# Designing a minibinder for hydroxymyristoyl-ACP dehydratase

The target is hydroxymyristoyl-ACP dehydratase from Myxococcota.

Target sequence: MHSLLKNLPHEGPMLFLDDVEEVSWSTIRTRTTFGPDFLMVHEGAVSPLVVLELFAQSAAALMAHRQAKTDRPDVSGFLLGARKLDVHVDAFAVGDVVRTEAEEKWGAGALAQFDCRCFLGDRLVAEGAINVAAGSL

Starting binder: DRFLEDVVEIVILQLREQFKHLLTDEDLKEIEDKLREKLRKFDKSDDETVVIPIEVETGGKRFRLRLTVSRNRTIRLKFRFEA

A model of the two together, with the target as the first chain:
Amino acid sequence: MHSLLKNLPHEGPMLFLDDVEEVSWSTIRTRTTFGPDFLMVHEGAVSPLVVLELFAQSAAALMAHRQAKTDRPDVSGFLLGARKLDVHVDAFAVGDVVRTEAEEKWGAGALAQFDCRCFLGDRLVAEGAINVAAGSL
Amino acid sequence: DRFLEDVVEIVILQLREQFKHLLTDEDLKEIEDKLREKLRKFDKSDDETVVIPIEVETGGKRFRLRLTVSRNRTIRLKFRFEA
């Protein structure tokens, strides 16, 4: 497990990310395999709306990466909303592997906006624009 | 419609994940029931888009949610707490 994922507050089945494949100052790419015990599985199919959580967790991981430059990276990100979420498939199959890319487009203080895309192989299967906050409620 | 049911499921999952210490199980059930009711009406209508505002008072605070769903499977979502 990539060390960046260990800093996320998600536990067990709520951690949707298997690995961080690439991370930079403003971008991250993560990987997820949809196992049979994945959430939102119905009749062997995974709802494509799970990409919202993939986007949120990927953005949170990037925010954690940037804050890991301090001695106390204890801030977590949480989803304030999605200004856009488009899905281009009816479902994922159990066993599918997707890659999620999140790019920070704007940030001020604890607030950040991300553009996100999800790929199945080379195919763009979902895209979104999300607002995330760092901190606690 | 499976898509609309999935919309309910993802919204409730997000609320549990992020607001579990602020929203009770009763609050989540109320939100879920309202979402299902409004989305069922939308499903039967000819409308291209529905905007669903939901407000719940809990613990002396107001929680607001606004969900927009379009027949082309575009979704917008916003959460807000107010004192």

All structures and outcomes here are computed predictions rather than measurements, and real binding may differ.

1. The variant p.Leu13Ile, p.Glu17Asp and p.Phe79Ile is a poorer predicted binder than the starting design, which remains the incumbent, or best so far. In the binder's first helix, Ile13 adds contact with target Leu39 and Met40, but Asp17 keeps a negative charge beside target Glu53. On the binder's third strand, Ile79 stops packing against target Leu80, and polar links to target Leu85, Asp86 and Asp90 disappear, suggesting a loosened strand.

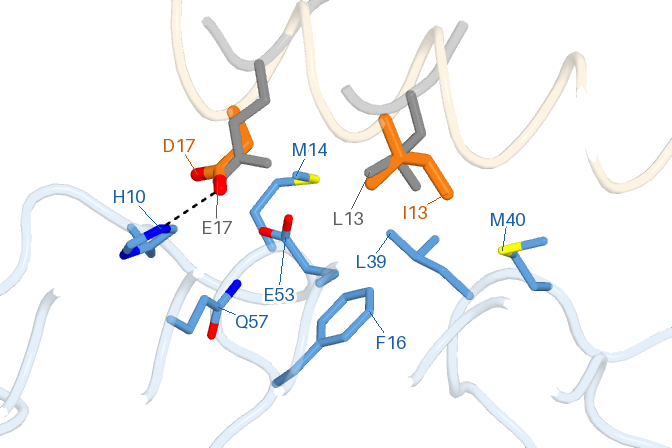
Replacements p.Glu17Asp and p.Leu13Ile near target His10, Met14 and Glu53, with old side chains gray, new ones orange and target residues blue. In every panel, a dashed line is a polar contact in that particular model; the text follows the consensus of the predictions, so the two can differ.

2. Combining p.Phe3Leu, p.Gln18Met and p.Lys78Phe gives a large predicted loss. The variant cannot be placed reliably, so its contacts are unknown. In the incumbent, Phe3 rests on target Leu49, and Gln18 hydrogen-bonds to the backbone of target Leu79, a bond methionine is unlikely to reproduce.

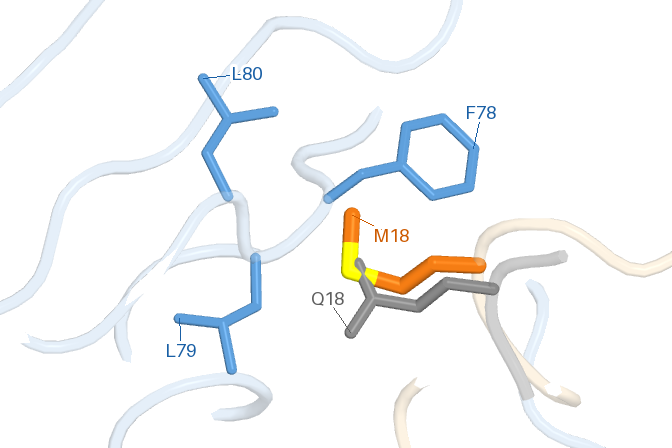
Replacement p.Gln18Met beside target Phe78, Leu79 and Leu80.

3. With p.Asp6Met, p.Gln14Asp and p.Leu77His, predicted affinity decreases sharply. No dependable binding arrangement emerges. Possible causes include removing the hydrogen bond from binder Asp6 to target Ser47, and putting an acid where binder Gln14 bonds to target Glu53.

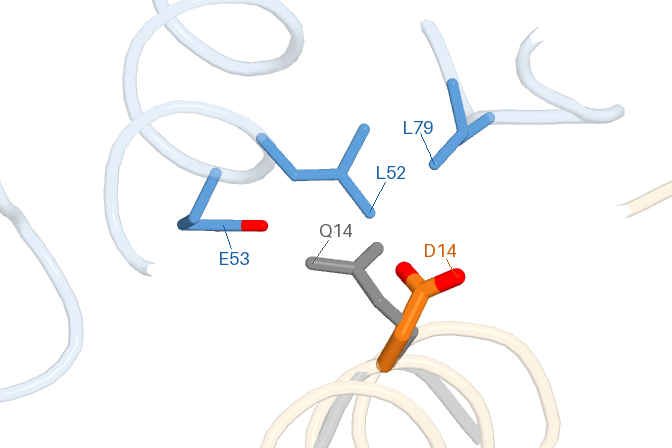
Replacement p.Gln14Asp, overlaid on the incumbent's pose, with target Leu52, Glu53 and Leu79.

4. Replacements p.Ile10Leu, p.Arg76Lys and p.Leu77Ile leave the prediction about level, and the incumbent stays. Binder Leu10 covers target Met40, Leu49 and Leu52 as isoleucine does, and Ile77 keeps the backbone bond to target Ala82. Binder Lys76 only grazes target Arg83, suggesting that the arginine's packing there is dispensable.

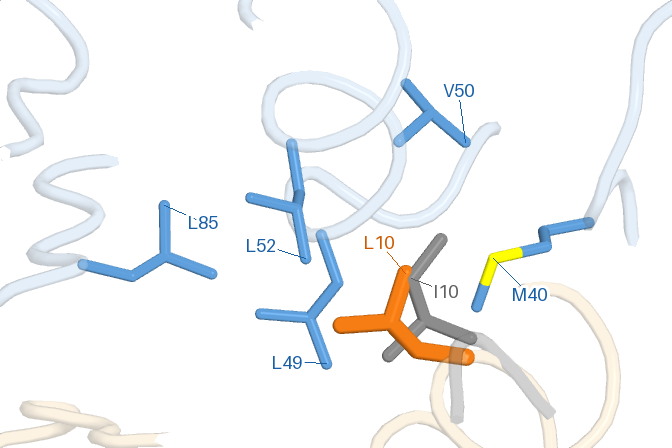
Replacement p.Ile10Leu among target Met40, Leu49 and Leu52.

5. The variant p.Glu17Lys, p.Lys78Tyr and p.Phe79Tyr roughly ties with the incumbent in the prediction and is not kept. Binder Lys17 forms a salt bridge with target Glu53, while Tyr78 and Tyr79 add contacts with target Arg83 and Leu79, respectively. These additions may matter little, or helpful and harmful effects may cancel.

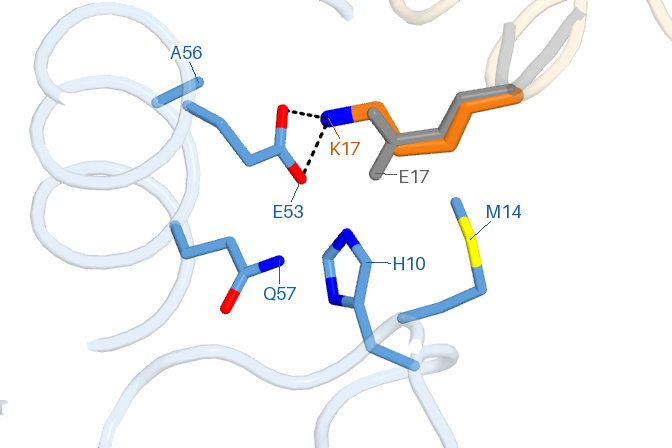
Replacement p.Glu17Lys near target His10, Met14 and Glu53.

6. Together, p.Glu9Tyr, p.Ile10Met and p.Ile75Tyr come out far behind in the prediction. The binder's placement becomes uncertain. The incumbent's Ile10 and Ile75 both meet target Leu49, where longer side chains may not fit, and removing Glu9 may also cost its hydrogen bond to target His42.

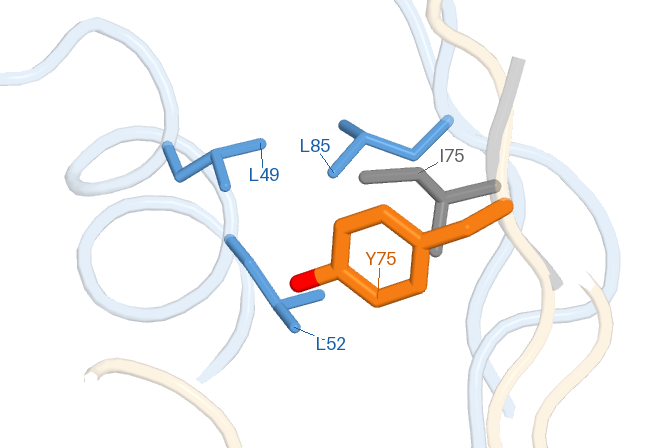
Replacement p.Ile75Tyr with target Leu49, Leu52 and Leu85.

7. Introducing p.Gln18Arg, p.Arg73Lys and p.Ile75Phe makes a poorer predicted binder. Binder Arg18 gains a salt bridge with target Glu53 but gives up the bond to the Leu79 backbone. On the binder strand, Lys73 still pairs with target Asp90 but leaves Val87, and Phe75 shifts from target Leu49 to Leu52. Hydrogen bonds to target His10 and Asp86 also go, so the losses plausibly outweigh the new bridge.

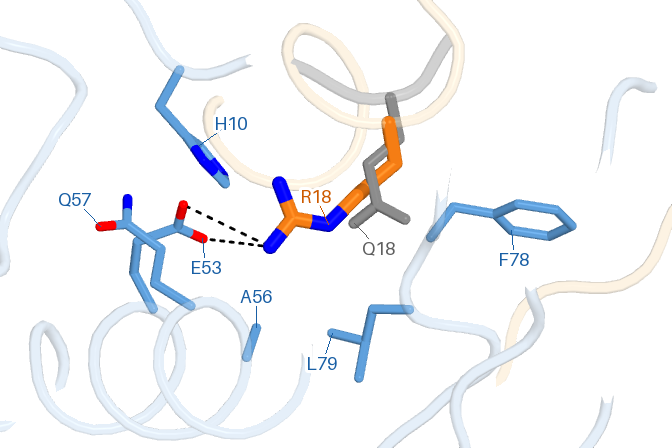
Replacement p.Gln18Arg near target Glu53, Phe78 and Leu79.

8. For p.Asp6Asn, p.Phe19Tyr and p.Arg73Glu, the predicted loss is large. There is no trustworthy complex to inspect. One suspect is the charge reversal at binder position 73, which could turn a salt bridge with target Asp90 into repulsion.

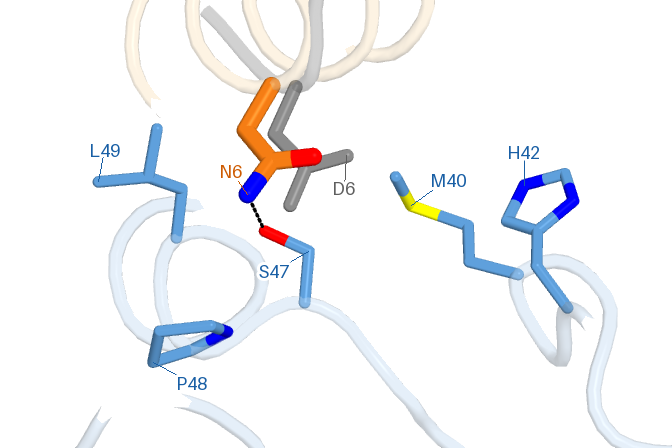
Replacement p.Asp6Asn beside target His42, Ser47 and Leu49.

9. With p.Glu17Lys alone, predicted affinity increases, and this variant becomes the incumbent. The old glutamate on the binder helix sits close to target Glu53, acid against acid. Lysine makes a salt bridge there and keeps the hydrogen bond to target His10. Exchanging repulsion for attraction probably explains the gain, despite lost packing on target Met14 and Leu52. It also suggests that the tyrosine pair in variant 5 cancels a benefit from Lys17.

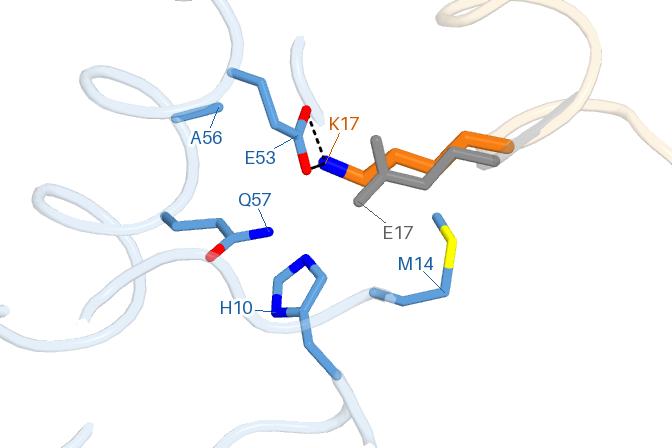
Replacement p.Glu17Lys with target His10, Glu53 and Gln57.

10. Adding p.Leu13Tyr, p.Arg76Gln and p.Lys78Glu yields a better predicted binder, and all three carry forward. Binder Tyr13 retains leucine's contact with target Leu39 and extends to Glu53. Binder Gln76 now only brushes target Arg83, and Glu78, like the lysine before it, hardly meets the target. The larger ring is a plausible contributor, though it is not tested alone.

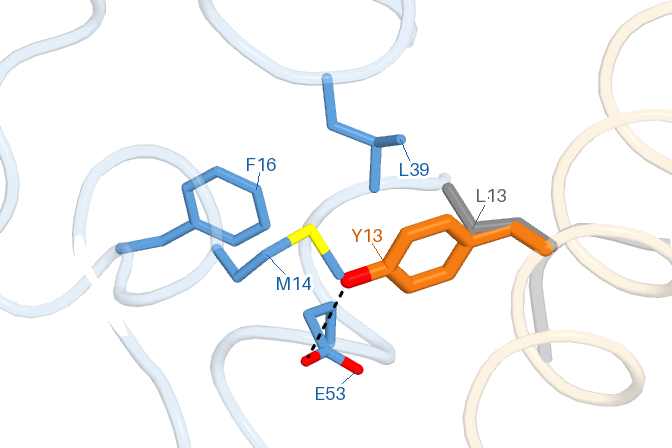
Replacement p.Leu13Tyr among target Met14, Phe16, Leu39 and Glu53.

11. The single replacement p.Leu77Phe leaves predicted affinity essentially unchanged, so the incumbent stands. The ring adds packing against target Leu52, Leu79, Gly81 and Ala82, while the backbone bond to Ala82 persists. The contacts do not explain why this extra coverage brings no gain.

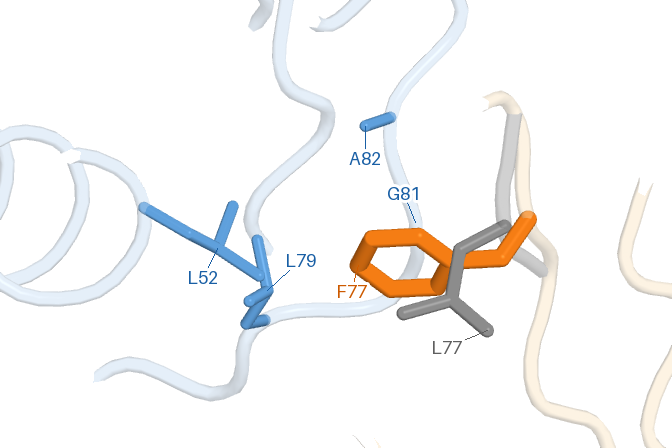
Replacement p.Leu77Phe beside target Leu52, Leu79, Gly81 and Ala82.

12. A variant carrying p.Asp6Arg, p.Phe19Leu and p.Phe79Tyr is a much poorer predicted binder. Its position on the target is unresolved. The incumbent's short Asp6 lies against target Met40 and Leu49 and bonds to Ser47, a fit that arginine may disrupt. Shrinking binder Phe19 could also weaken the loop's contact with target Leu137.

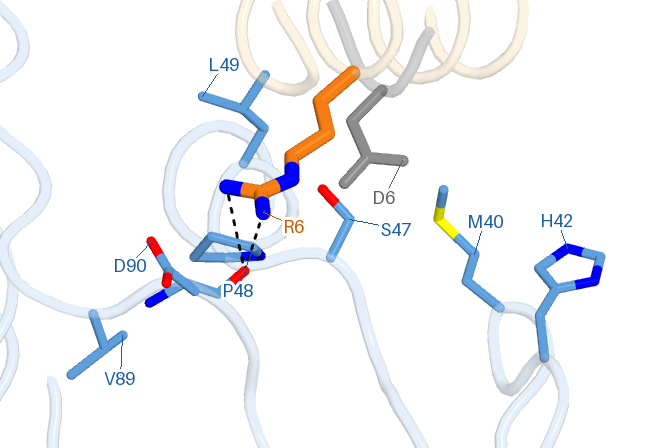
Replacement p.Asp6Arg near target Met40, Ser47 and Leu49.

13. The set p.Gln14Leu, p.Thr74Ser and p.Arg80Ile comes out ahead in the prediction and becomes the incumbent. Binder Leu14 gives up glutamine's hydrogen bond to target Glu53 and lies against Leu52 and Leu79, nonpolar neighbours that should suit it. Binder Ser74 preserves the bond to target Asp86, and position 80 makes no lasting contact before or after. Elsewhere, binder Arg2 engages target His42 and Phe81 reaches target Phe78, while binder Ile10 leaves target Leu52. Better hydrophobic matching may help, but the three effects cannot be separated.

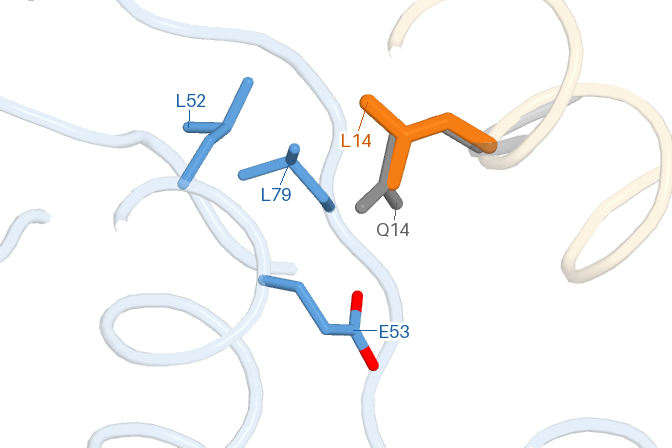
Replacement p.Gln14Leu with target Leu52, Glu53 and Leu79.

14. On its own, p.Phe79Tyr brings a predicted loss. Tyrosine keeps the packing and backbone bond at target Leu80 and adds contact with target Leu79, so the contacts offer no clear cause. Its hydroxyl may be costly to bury among these leucines, which would also fit variants 5 and 12.

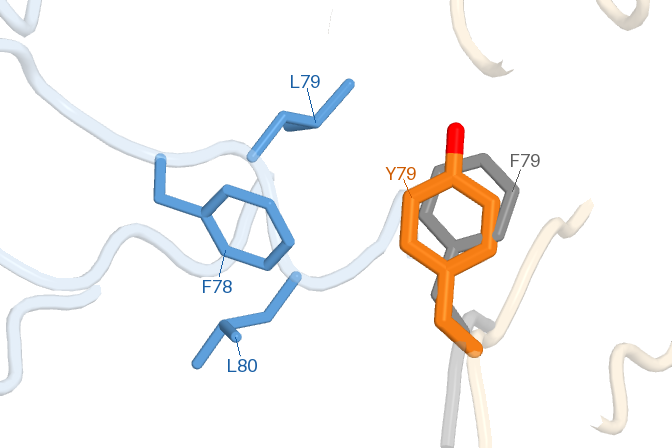
Replacement p.Phe79Tyr beside target Phe78, Leu79 and Leu80.

15. With p.Leu14Met, p.Phe79Tyr and p.Phe81Leu, predicted affinity decreases. Binder Met14 retains leucine's partners and also touches target Glu53, but Leu81 loses the ring's contacts with target Phe78, Leu80 and Leu137. Binder Arg2 and Phe19 let go of target His42 and Leu137, respectively. The missing ring may matter, although Tyr79 is already unfavorable alone.

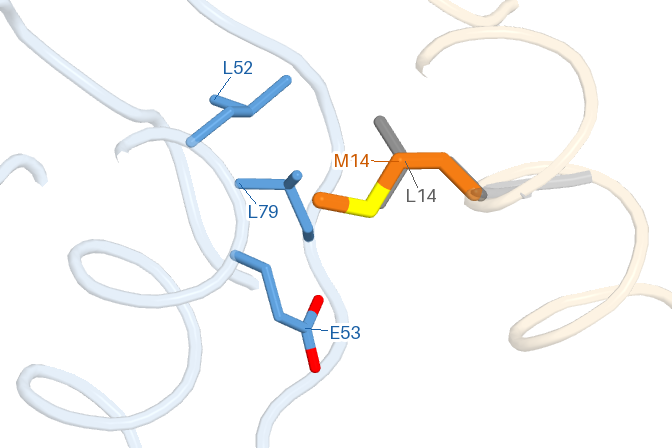
Replacement p.Leu14Met near target Leu52, Glu53 and Leu79.

16. Replacement p.Ile75Leu is about even with the incumbent in the prediction and is not adopted. Leucine keeps the backbone bond and packing at target Leu85 but no longer meets Leu49, and binder Arg73 leaves target Val87. The preserved strand pairing may be why the change is tolerated.

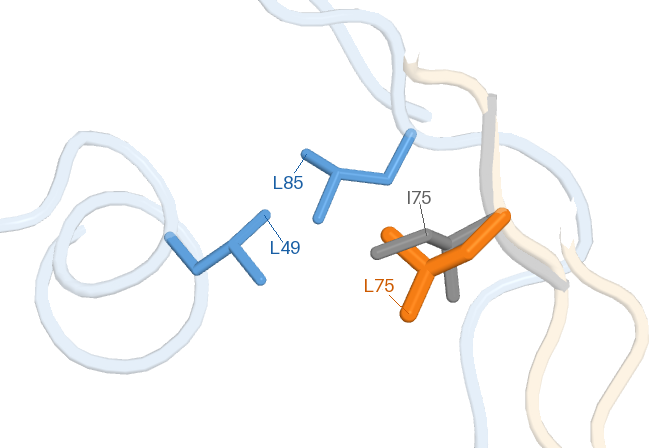
Replacement p.Ile75Leu with target Leu49 and Leu85.

The best design is variant 13, a far better predicted binder than the start, with a confidently modelled interface. It carries p.Leu13Tyr, p.Gln14Leu, p.Glu17Lys, p.Thr74Ser, p.Arg76Gln, p.Lys78Glu and p.Arg80Ile.

Final binder: DRFLEDVVEIVIYLLRKQFKHLLTDEDLKEIEDKLREKLRKFDKSDDETVVIPIEVETGGKRFRLRLTVSRNRSIQLEFIFEA

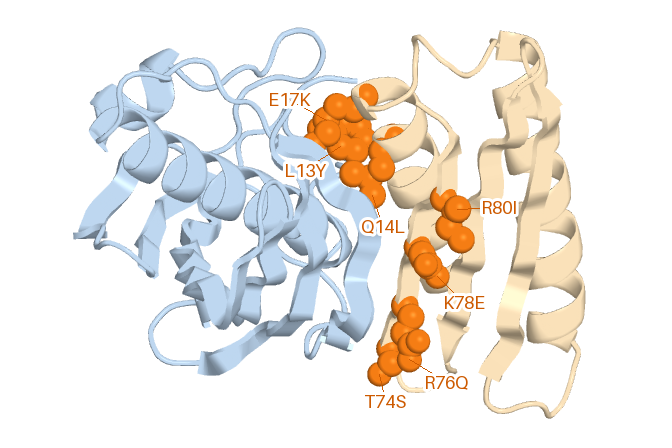
The final complex, with the target pale blue, the binder pale orange and side chains that differ from the start as orange spheres.

The predictions favor a binder helix that answers the charge of target Glu53 and covers the leucines nearby. Lysine at binder position 17 has the clearest support. Tyr13, which hydrogen-bonds to target Glu53 in the final model, and nonpolar Leu14 are favored as members of groups. Binder Phe3, Val7 and Ile10 cover target Leu49, while Asp6, Glu9 and Gln18 supply hydrogen bonds.

They also favor a strand whose backbone pairs at positions 75, 77 and 79 with target Leu85, Ala82 and Leu80. On that binder strand, isoleucine or leucine suits 75, several hydrophobic side chains suit 77, and phenylalanine is preferred at 79 and perhaps 81. Binder Arg73 and a hydroxyl at 74 complement target Asp90 and Asp86.

The predictions argue against acidic side chains near target Glu53 and against tyrosine at binder position 79. Replacing binder Asp6, Gln18 or Arg73 also looks risky: every such variant falls behind, though always with other replacements present.